# Swapping residues in a nanobody against an alpha-L-rhamnosidase C-terminal domain-containing protein

The target was an alpha-L-rhamnosidase C-terminal domain-containing protein from Actinomycetes.

Target sequence: MILAQIEEWFHSGLAGIRAGSVAYRSLVVQPKVVGDLTHVKGSYRTPQGMARTEWTRGDGRFRLTVTVPTNTTAEVRVPTLGGRPGPTPDRATFTGVDGGYAVYRVPSGMYTFSTSTR

Starting nanobody, numbered sequentially along the chain: DVQLVESGGGLVQPGGSLRLSCAASGDTFKITYMGWYRQAPGKQRELVATIENKGNKFYADSVKGRFTISRDNAKNTVYLQMNSLRPEDTAVYYCNAEDSRDLWDPKDYWGQGTLVTVSS

Structure prediction before any mutation:
């Protein structure tokens, strides 16, 4: 219990995984790109399974892979970093750009998002 | 492979309108989105607008509300409607297409460019 809440708080900052509803049936994924970091990986065990994020940046591209557990939906907020959103993944719905983030909604599954900064 | 042909550039007065076209040919099934960039003399090339295969659009802040990108899927042609043109819109406009089906190895295709001059 306490370790899971501590891991949740740690991951909510850099990896950007947080609950969108009680018991993580809805997630919000909003990674923060800080300083010189070029790669961040995070995970959190929810009652529905493992939620995961991994992002990389380099060569004018930002890439984010998100794993959404079964019976779970997610809002994924992809940093634009001054660039444009990449192609919308299958089964994802692009809802627009908000505050420097390209925003998507996804059901359960694994999705890769990108932004081109050039 | 993929070939892009732009048309529609020209001279226009401030406040005027112009419509650019970009026809894609060749292996067009590879294209995941198309768009427009522009380059003014002495400046770096900058993004203007993009449209992906699913119809989602993106605009640079400098053109939002004035420019509209659209696509005719039957003709593999992308349009840029430019309204309320300003002298700072003067540039060579380049059509771009990207194959980003492999997000780790995207490929870009470029047209030859079409000159737009906005002069008072």
């Amino acid at each position: 219990m306490i370790l899971a809440q501590i891991e949740e708080w740690f991951h909510s900052g850099l990896a950007g995984i947080r609950a969108g509803s009680v018991a993580y049936r809805s997630l919000v994924v909003q990674p923060k790109v800080v300083g010189d970091l070029t790669h961040v990986k995070g995970s959190y065990r929810t009652p529905q399974g493992m939620a995961r994020t991994e992002w990389t940046r380099g060569d004018g591209r930002f890439r984010l892979t998100v794993t959404v557990p079964t019976n779970t939906t997610a809002e994924v907020r992809v940093p634009t970093l001054g660039g444009r959103p990449g192609p919308t993944p299958d089964r994802a719905t692009f809802t627009g750009v908000d505050g420097g983030y390209a925003v998507y909604r996804v059901p359960s599954g694994m999705y890769t998002f990108s932004t081109s900064t050039r | 492979d993929v070939q892009l042909v732009e048309s529609g550039g020209g001279l226009v007065q401030p406040g005027g309108s112009l419509r650019l076209s970009c026809a894609a040919s060749g292996d067009t099934f590879k294209i995941t989105y198309m768009g427009w960039y522009r380059q003014a003399p002495g400046k770096q090339r900058e993004l203007v607008a993009t449209i992906e295969n699913k119809g989602n659009k993106f605009y640079a802040d400098s053109v939002k509300g004035r420019f509209t990108i659209s696509r005719d899927n039957a003709k593999n042609t992308v349009y840029l409607q430019m309204n309320s043109l300003r002298p700072e819109d003067t540039a060579v406009y380049y059509c771009n297409a990207e194959d980003s089906r492999d997000l780790w190895d995207p490929k870009d295709y470029w047209g030859q460019g079409t000159l737009v001059t906005v002069s008072s």

Every structure and binding effect described here was computed, and none was measured.

## T50->K

The first variant changed T50, in the binder's CDR2, which rested against R84 in a loop of the target. The predicted affinity conferred by T50->K trailed that of the starting design.

The variant could not be placed reliably on the target. Lysine is long and positively charged, so crowding and repulsion next to the target's arginine were plausible causes. The starting design remained the current lead.

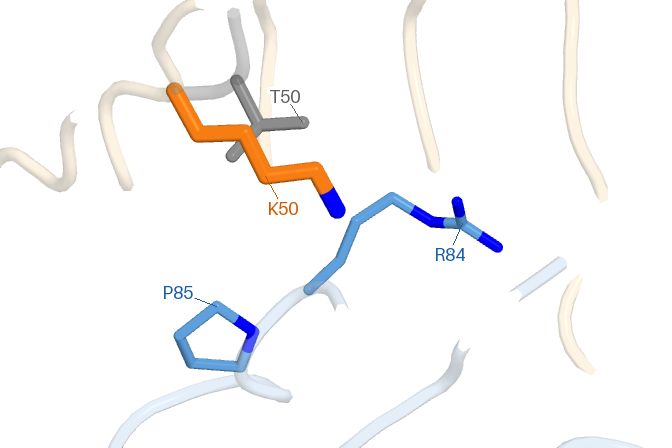
T50->K beside the target's R84 and P85, with the old side chain in gray, the new one in orange and target residues in blue. Dashes in these pictures mark polar contacts in a single prediction; some don't hold up in repeat predictions, and the text doesn't count them.

## Y33->F + E52->Y

The binder's Y33, in CDR1, hydrogen-bonded to the target's R84 and lay across R84, G86 and P87. E52, in CDR2, hydrogen-bonded to both the backbone and the side chain of the target's T88. The predicted consequence of swapping both was greatly weakened binding.

No dependable complex emerged. Phenylalanine lacks tyrosine's hydroxyl, and a ring at position 52 cannot accept hydrogen bonds as a carboxylate does. Either change could have mattered, and this variant did not separate them.

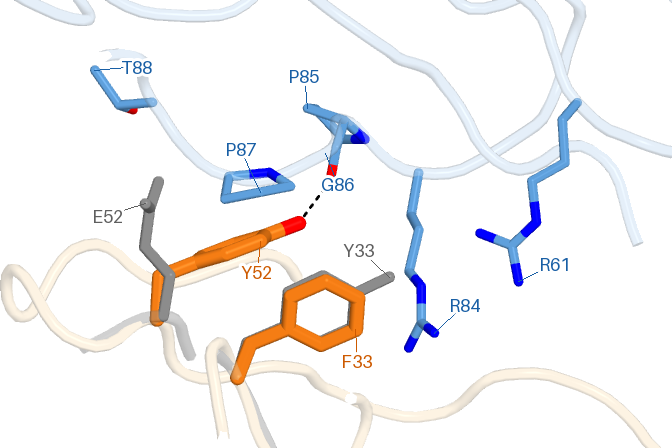
Y33->F + E52->Y, with the target's R61 and the stretch from R84 to T88.

## N56->D

N56, also in CDR2, made a hydrogen bond to the target's T88 and touched F94 on a nearby strand. Applied to this binder, N56->D was predicted to be highly detrimental to binding.

The binding geometry became uncertain. Aspartate is almost the same shape as asparagine, but it carries a charge and cannot donate a side-chain hydrogen bond. A neutral amide probably suited this spot better, beside an aromatic ring and close to the binder's already acidic E52.

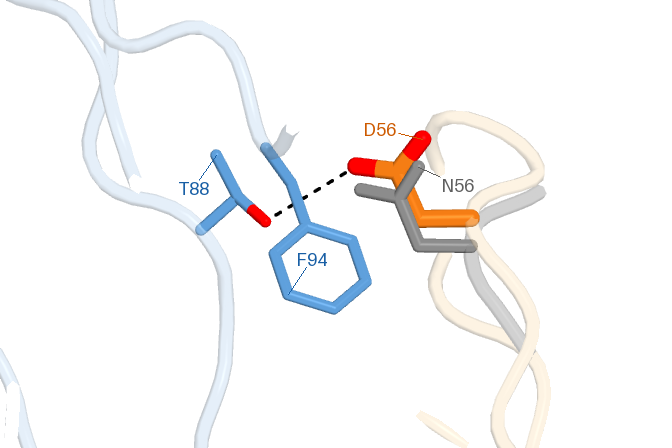
N56->D next to the target's T88 and F94.

## Y33->R

This swap replaced the CDR1 tyrosine that covered the target's R84, G86 and P87. Against the current lead, Y33->R came out far worse in the predictions.

There was no trustworthy model of the bound state. The likely problem was a long, positive side chain facing the target's R84, over a glycine and proline that offered no opposite charge.

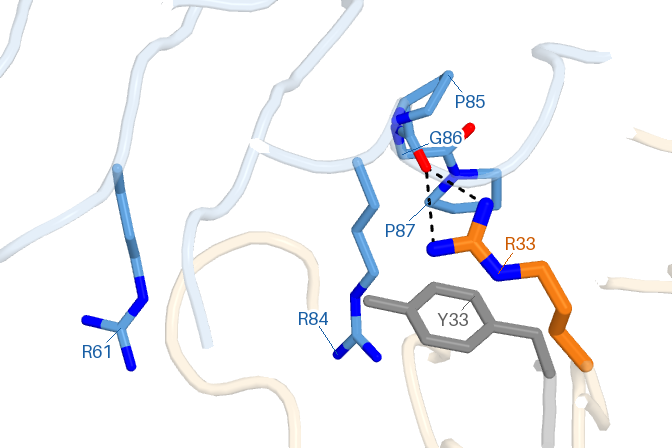
Y33->R, with the target's R61, R84, P85, G86 and P87.

## Y33->G + K54->D

Here the same tyrosine changed along with K54 in CDR2. That lysine hydrogen-bonded to the backbone of the target's T88 and P89 and formed a salt bridge with D90. With both swaps, the binder's predicted affinity fell sharply.

The variant found no convincing fit. Glycine left no side chain to cover the target's loop, while aspartate put a negative charge near D90. Both were reasonable suspects, but neither was tested alone.

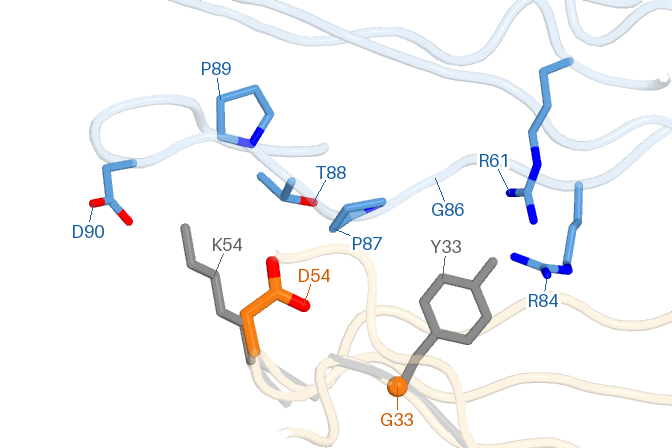
Y33->G + K54->D laid onto the earlier design's pose, with the target's R61, R84 and G86 through D90.

## S100->R

S100, in the binder's CDR3, only grazed the target's P87. The predicted affinity conferred by S100->R fell far short of the current lead's.

Again, the complex could not be modelled with confidence. A light contact does not necessarily mean spare room, and arginine may have been too large. It also brought positive charge toward a surface that already carried the target's R84 and R118.

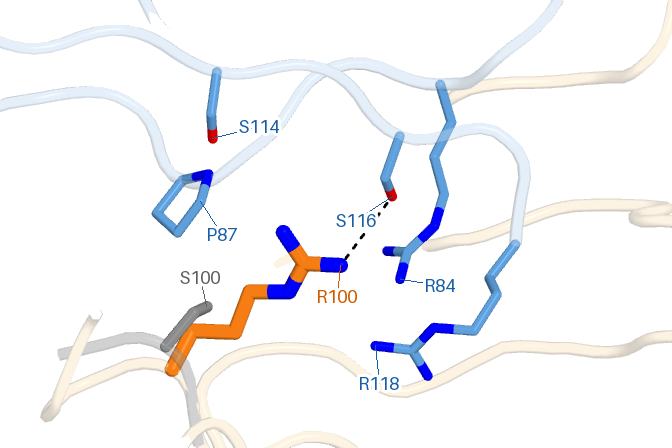
S100->R among the target's R84, P87, S114, S116 and R118.

## D105->N + P106->V

Both positions were in CDR3. D105 had no lasting contact with the target, and P106 leaned on the target's R61, a strand residue. The predicted consequence of the pair was stronger binding, and this variant became the current lead.

N105 still made no steady contact and V106 still met R61, so the contacts did not explain the gain. Removing a charge or releasing proline's backbone constraint might have helped CDR3 settle, but neither swap could be credited alone.

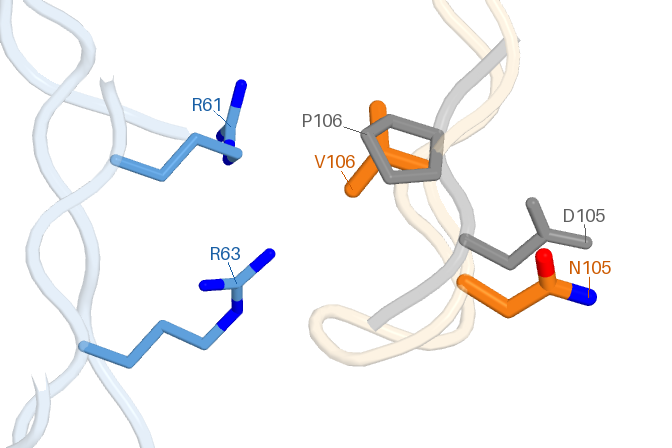
D105->N + P106->V near the target's R61 and R63.

## E52->Y

This time E52 changed by itself. In the current lead it sat against the target's P87 and T88 and kept its hydrogen bonds to T88. E52->Y was predicted to be very damaging to binding.

No reliable pose was found. A bulky ring was probably a poor substitute for a carboxylate gripping the edge of the loop. This swap could have been enough to explain the earlier Y33->F + E52->Y result, which left the effect of phenylalanine unknown.

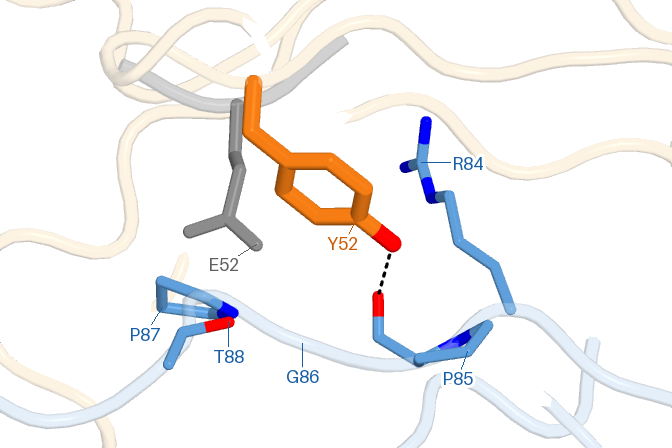
E52->Y beside the target's loop from R84 to T88.

## S100->W + W104->K

In the current lead's CDR3, S100 rested on the target's P87 and W104 lay against R63. In the computed comparison, the double swap did worse than the lead.

W100 reached the target's G86, P87, S114 and S116, but K104 only brushed R63. Elsewhere, the binder's E98 lost its salt bridge to R61, L103 lost touch with P87, and K54 no longer nestled against T88. The new tryptophan may have displaced its neighbours, or lysine may have been a poor partner for R63. Either way, a broader footprint at one position did not make a better design.

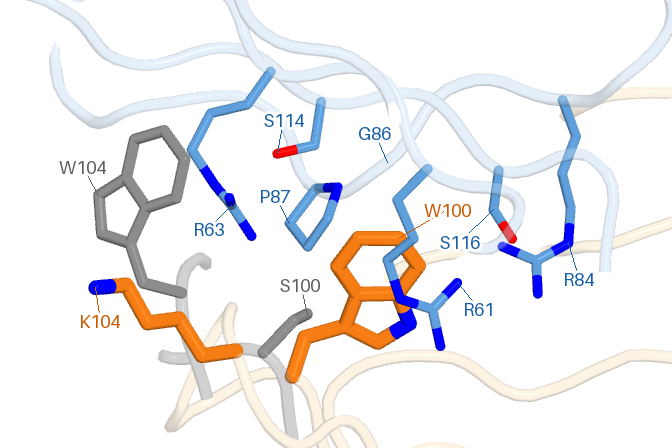
S100->W + W104->K, with the target's R61, R63, R84, G86, P87, S114 and S116.

## S100->M

The serine beside the target's P87 next became methionine, which is flexible and uncharged. With S100->M, the predicted affinity dropped.

The variant's position on the target was unresolved. Charge could not explain this loss, and every variant with a larger residue at position 100 had fared worse, so limited space was the simplest reading.

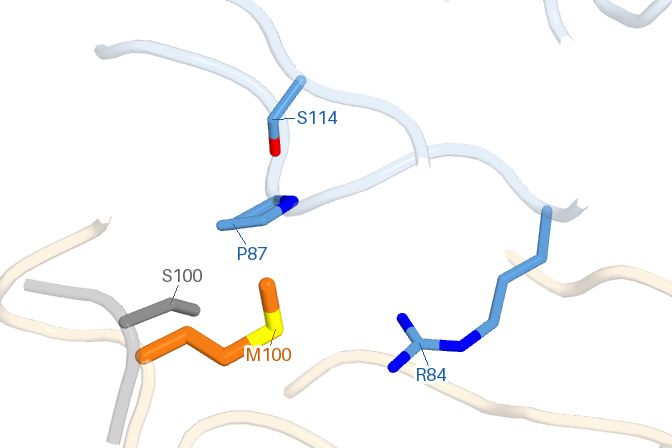
S100->M near the target's R84, P87 and S114.

## Y33->T

In the current lead, Y33 covered the target's R84, G86 and P87 and hydrogen-bonded to the backbone of P85. The predicted affinity conferred by Y33->T exceeded the lead's, and the swap was carried forward.

T33 made only glancing contact with R84 and P87, and the binder's K54 lost its close fit against T88. The contacts alone did not account for an improvement. Perhaps the ring had been slightly too bulky, and a compact, neutral side chain let the loop sit more comfortably.

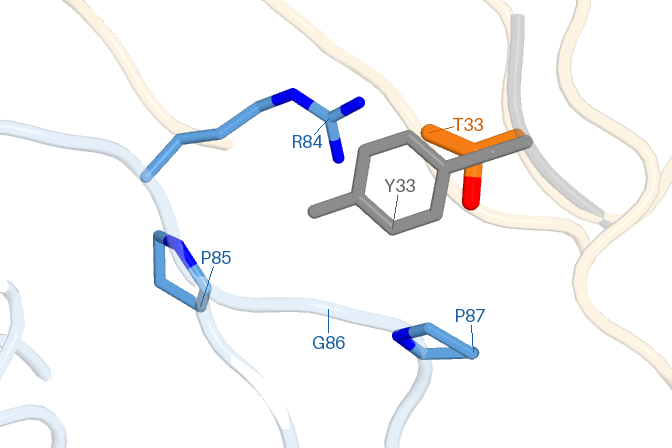
Y33->T facing the target's R84, P85, G86 and P87.

## E52->D

E52 still touched the target's P87 and T88 and hydrogen-bonded to T88. Aspartate kept the charge on a side chain one carbon shorter. The predicted consequence was weaker binding.

D52 preserved the hydrogen bonds but lost the snug contact with both residues. The binder's K54 also shifted, giving up its bond to the T88 backbone and its salt bridge with D90, while settling against T88 and bonding to the backbone of A92. Glutamate's extra length seemed to matter as well as its charge.

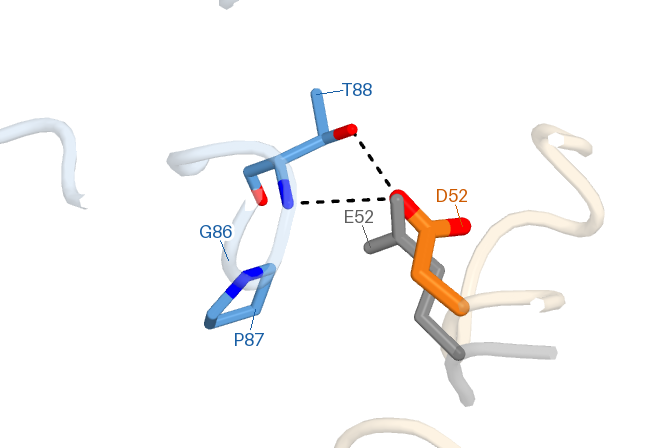
E52->D with the target's G86, P87 and T88.

## F29->D

F29, in CDR1, had no consistent contact with the target. F29->D was predicted to be beneficial for binding, and it joined the current lead.

D29 did not engage the target either, but other contacts moved. The binder's D108 gained a salt bridge with the target's R118, and K54 regained contact with T88, while the T50 contact with R84 and the K54 bridge to D90 disappeared. The benefit was presumably indirect, perhaps from a change in CDR1's shape or from added negative charge near an arginine-rich target surface.

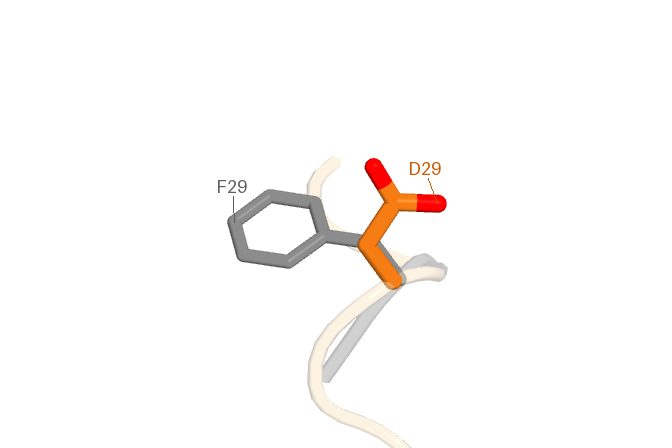
F29->D, with no target residue close enough to be drawn.

## E52->D in the D29 background

The shorter acid was tried in the updated lead, where E52 had the same contacts with the target's P87 and T88. The calculations put this variant below the lead.

D52 kept its T88 hydrogen bonds and this time touched P87, but it still lacked glutamate's close packing against T88. The binder's T50 returned to R84, while L103 slipped off P87. Similar outcomes in two backgrounds supported the idea that reach mattered here.

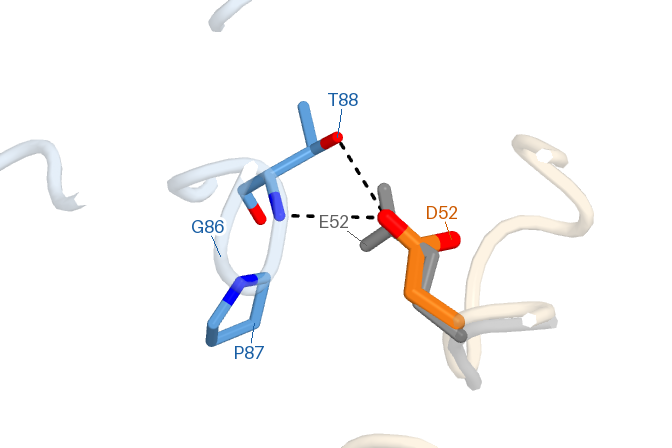
E52->D in the D29 background, beside the target's G86, P87 and T88.

## T33->Y

This swap restored the original tyrosine in place of a threonine that only skimmed the target's R84 and P87. With T33->Y, the predicted affinity fell.

Y33 pressed against R84 and hydrogen-bonded to it, and the binder's K54 recovered its D90 salt bridge but lost its packing against T88. Those added polar contacts were not enough. The result agreed with the earlier suggestion that this position preferred something smaller than tyrosine.

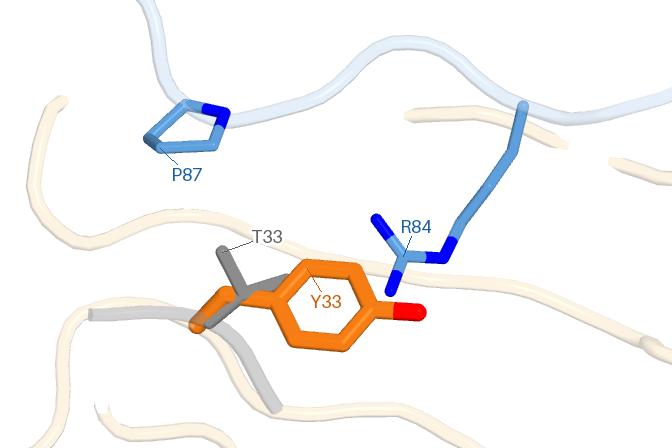
T33->Y next to the target's R84 and P87.

## T33->I

The same threonine, with its faint contacts to the target's R84 and P87, was changed to isoleucine. The predicted affinity conferred by T33->I surpassed the current lead's, and this variant took its place.

I33 fitted against G86 and P87. Isoleucine branches close to the backbone as threonine does, but it is a little larger and entirely nonpolar. It probably covered this glycine and proline surface without tyrosine's bulk or arginine's charge.

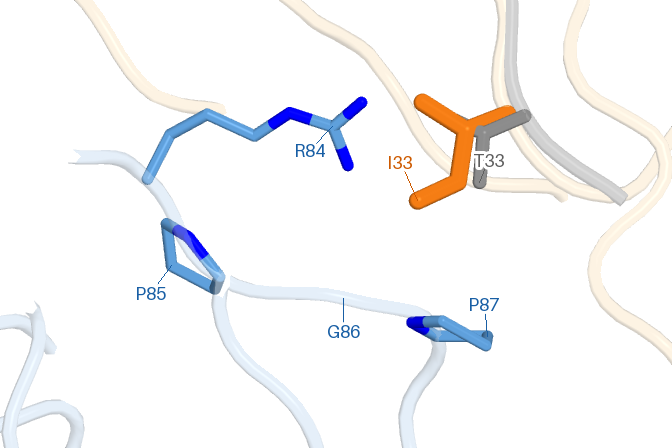
T33->I against the target's R84, P85, G86 and P87.

## K54->L

In this lead's model, K54 lay along the target's T88, hydrogen-bonded to the backbone of T88 and P89, and formed a salt bridge with D90. The predicted consequence of K54->L was roughly unchanged binding, so the lead kept its lysine.

L54 retained only the contact with T88. The lysine's polar bonds may have added little overall, since exposed charged groups compete with water and the D90 bridge had come and gone between models.

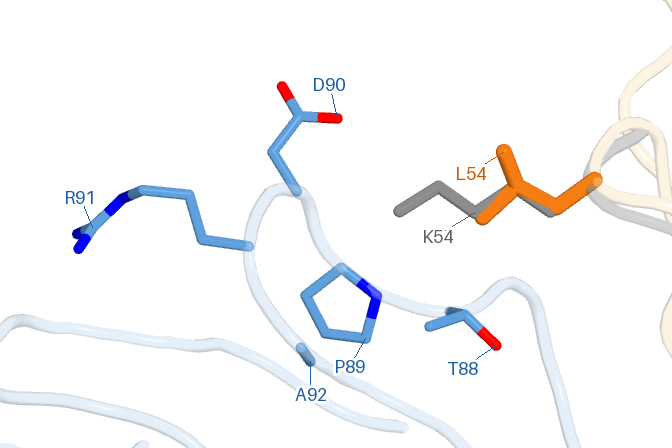
K54->L beside the target's T88, P89, D90, R91 and A92.

## The final design

The best design overall carried F29->D + Y33->I + D105->N + P106->V. It was predicted to bind far better than the starting nanobody, with a confidently modelled interface.

Final sequence: DVQLVESGGGLVQPGGSLRLSCAASGDTDKITIMGWYRQAPGKQRELVATIENKGNKFYADSVKGRFTISRDNAKNTVYLQMNSLRPEDTAVYYCNAEDSRDLWNVKDYWGQGTLVTVSS

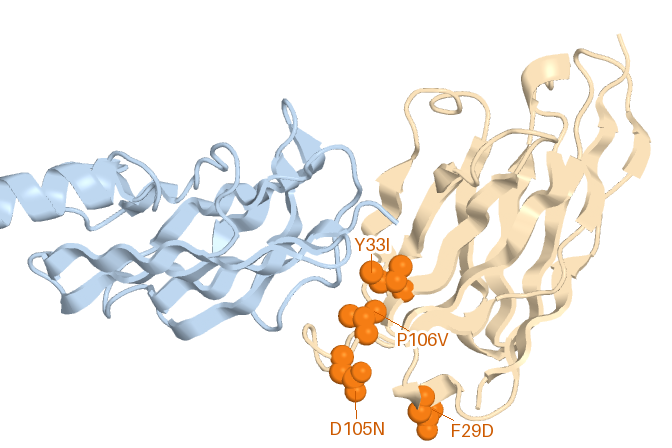
The whole final complex, with the target in pale blue, the binder in pale orange and side chains that differ from the start as orange spheres.

## What this target wants from a binder

The predictions favored a close fit around the target's loop from R84 to T88. On the binder, that meant a compact, neutral residue at position 33, with isoleucine the best tried, and a small serine at 100 beside P87. They also favored glutamate at 52 and asparagine at 56, both hydrogen-bonding to the target's T88. Position 54 accepted lysine or leucine about equally.

The rest of the modelled interface paired acids with arginines and laid nonpolar side chains around them. The binder's E98 bridged to the target's R61 and R84, and D108 to R118. L47 and F58 met R84, with F58 also reaching P85 and V97, while Y37 bonded to the R118 backbone. L103 covered P87, T112 and S114 and bonded through its backbone to R63, W104 lay on R63, and V106 on R61. Most of these positions were never varied, so their individual importance remained untested. The predictions also favored D29, and N105 together with V106, for reasons the contacts did not reveal.

The predictions disfavored positive charge at binder positions 33, 50 and 100, larger side chains at 100, tyrosine or aspartate at 52, and aspartate at 56. Across these variants, a side chain's size and charge were often a better guide to predicted binding than how many contacts it made.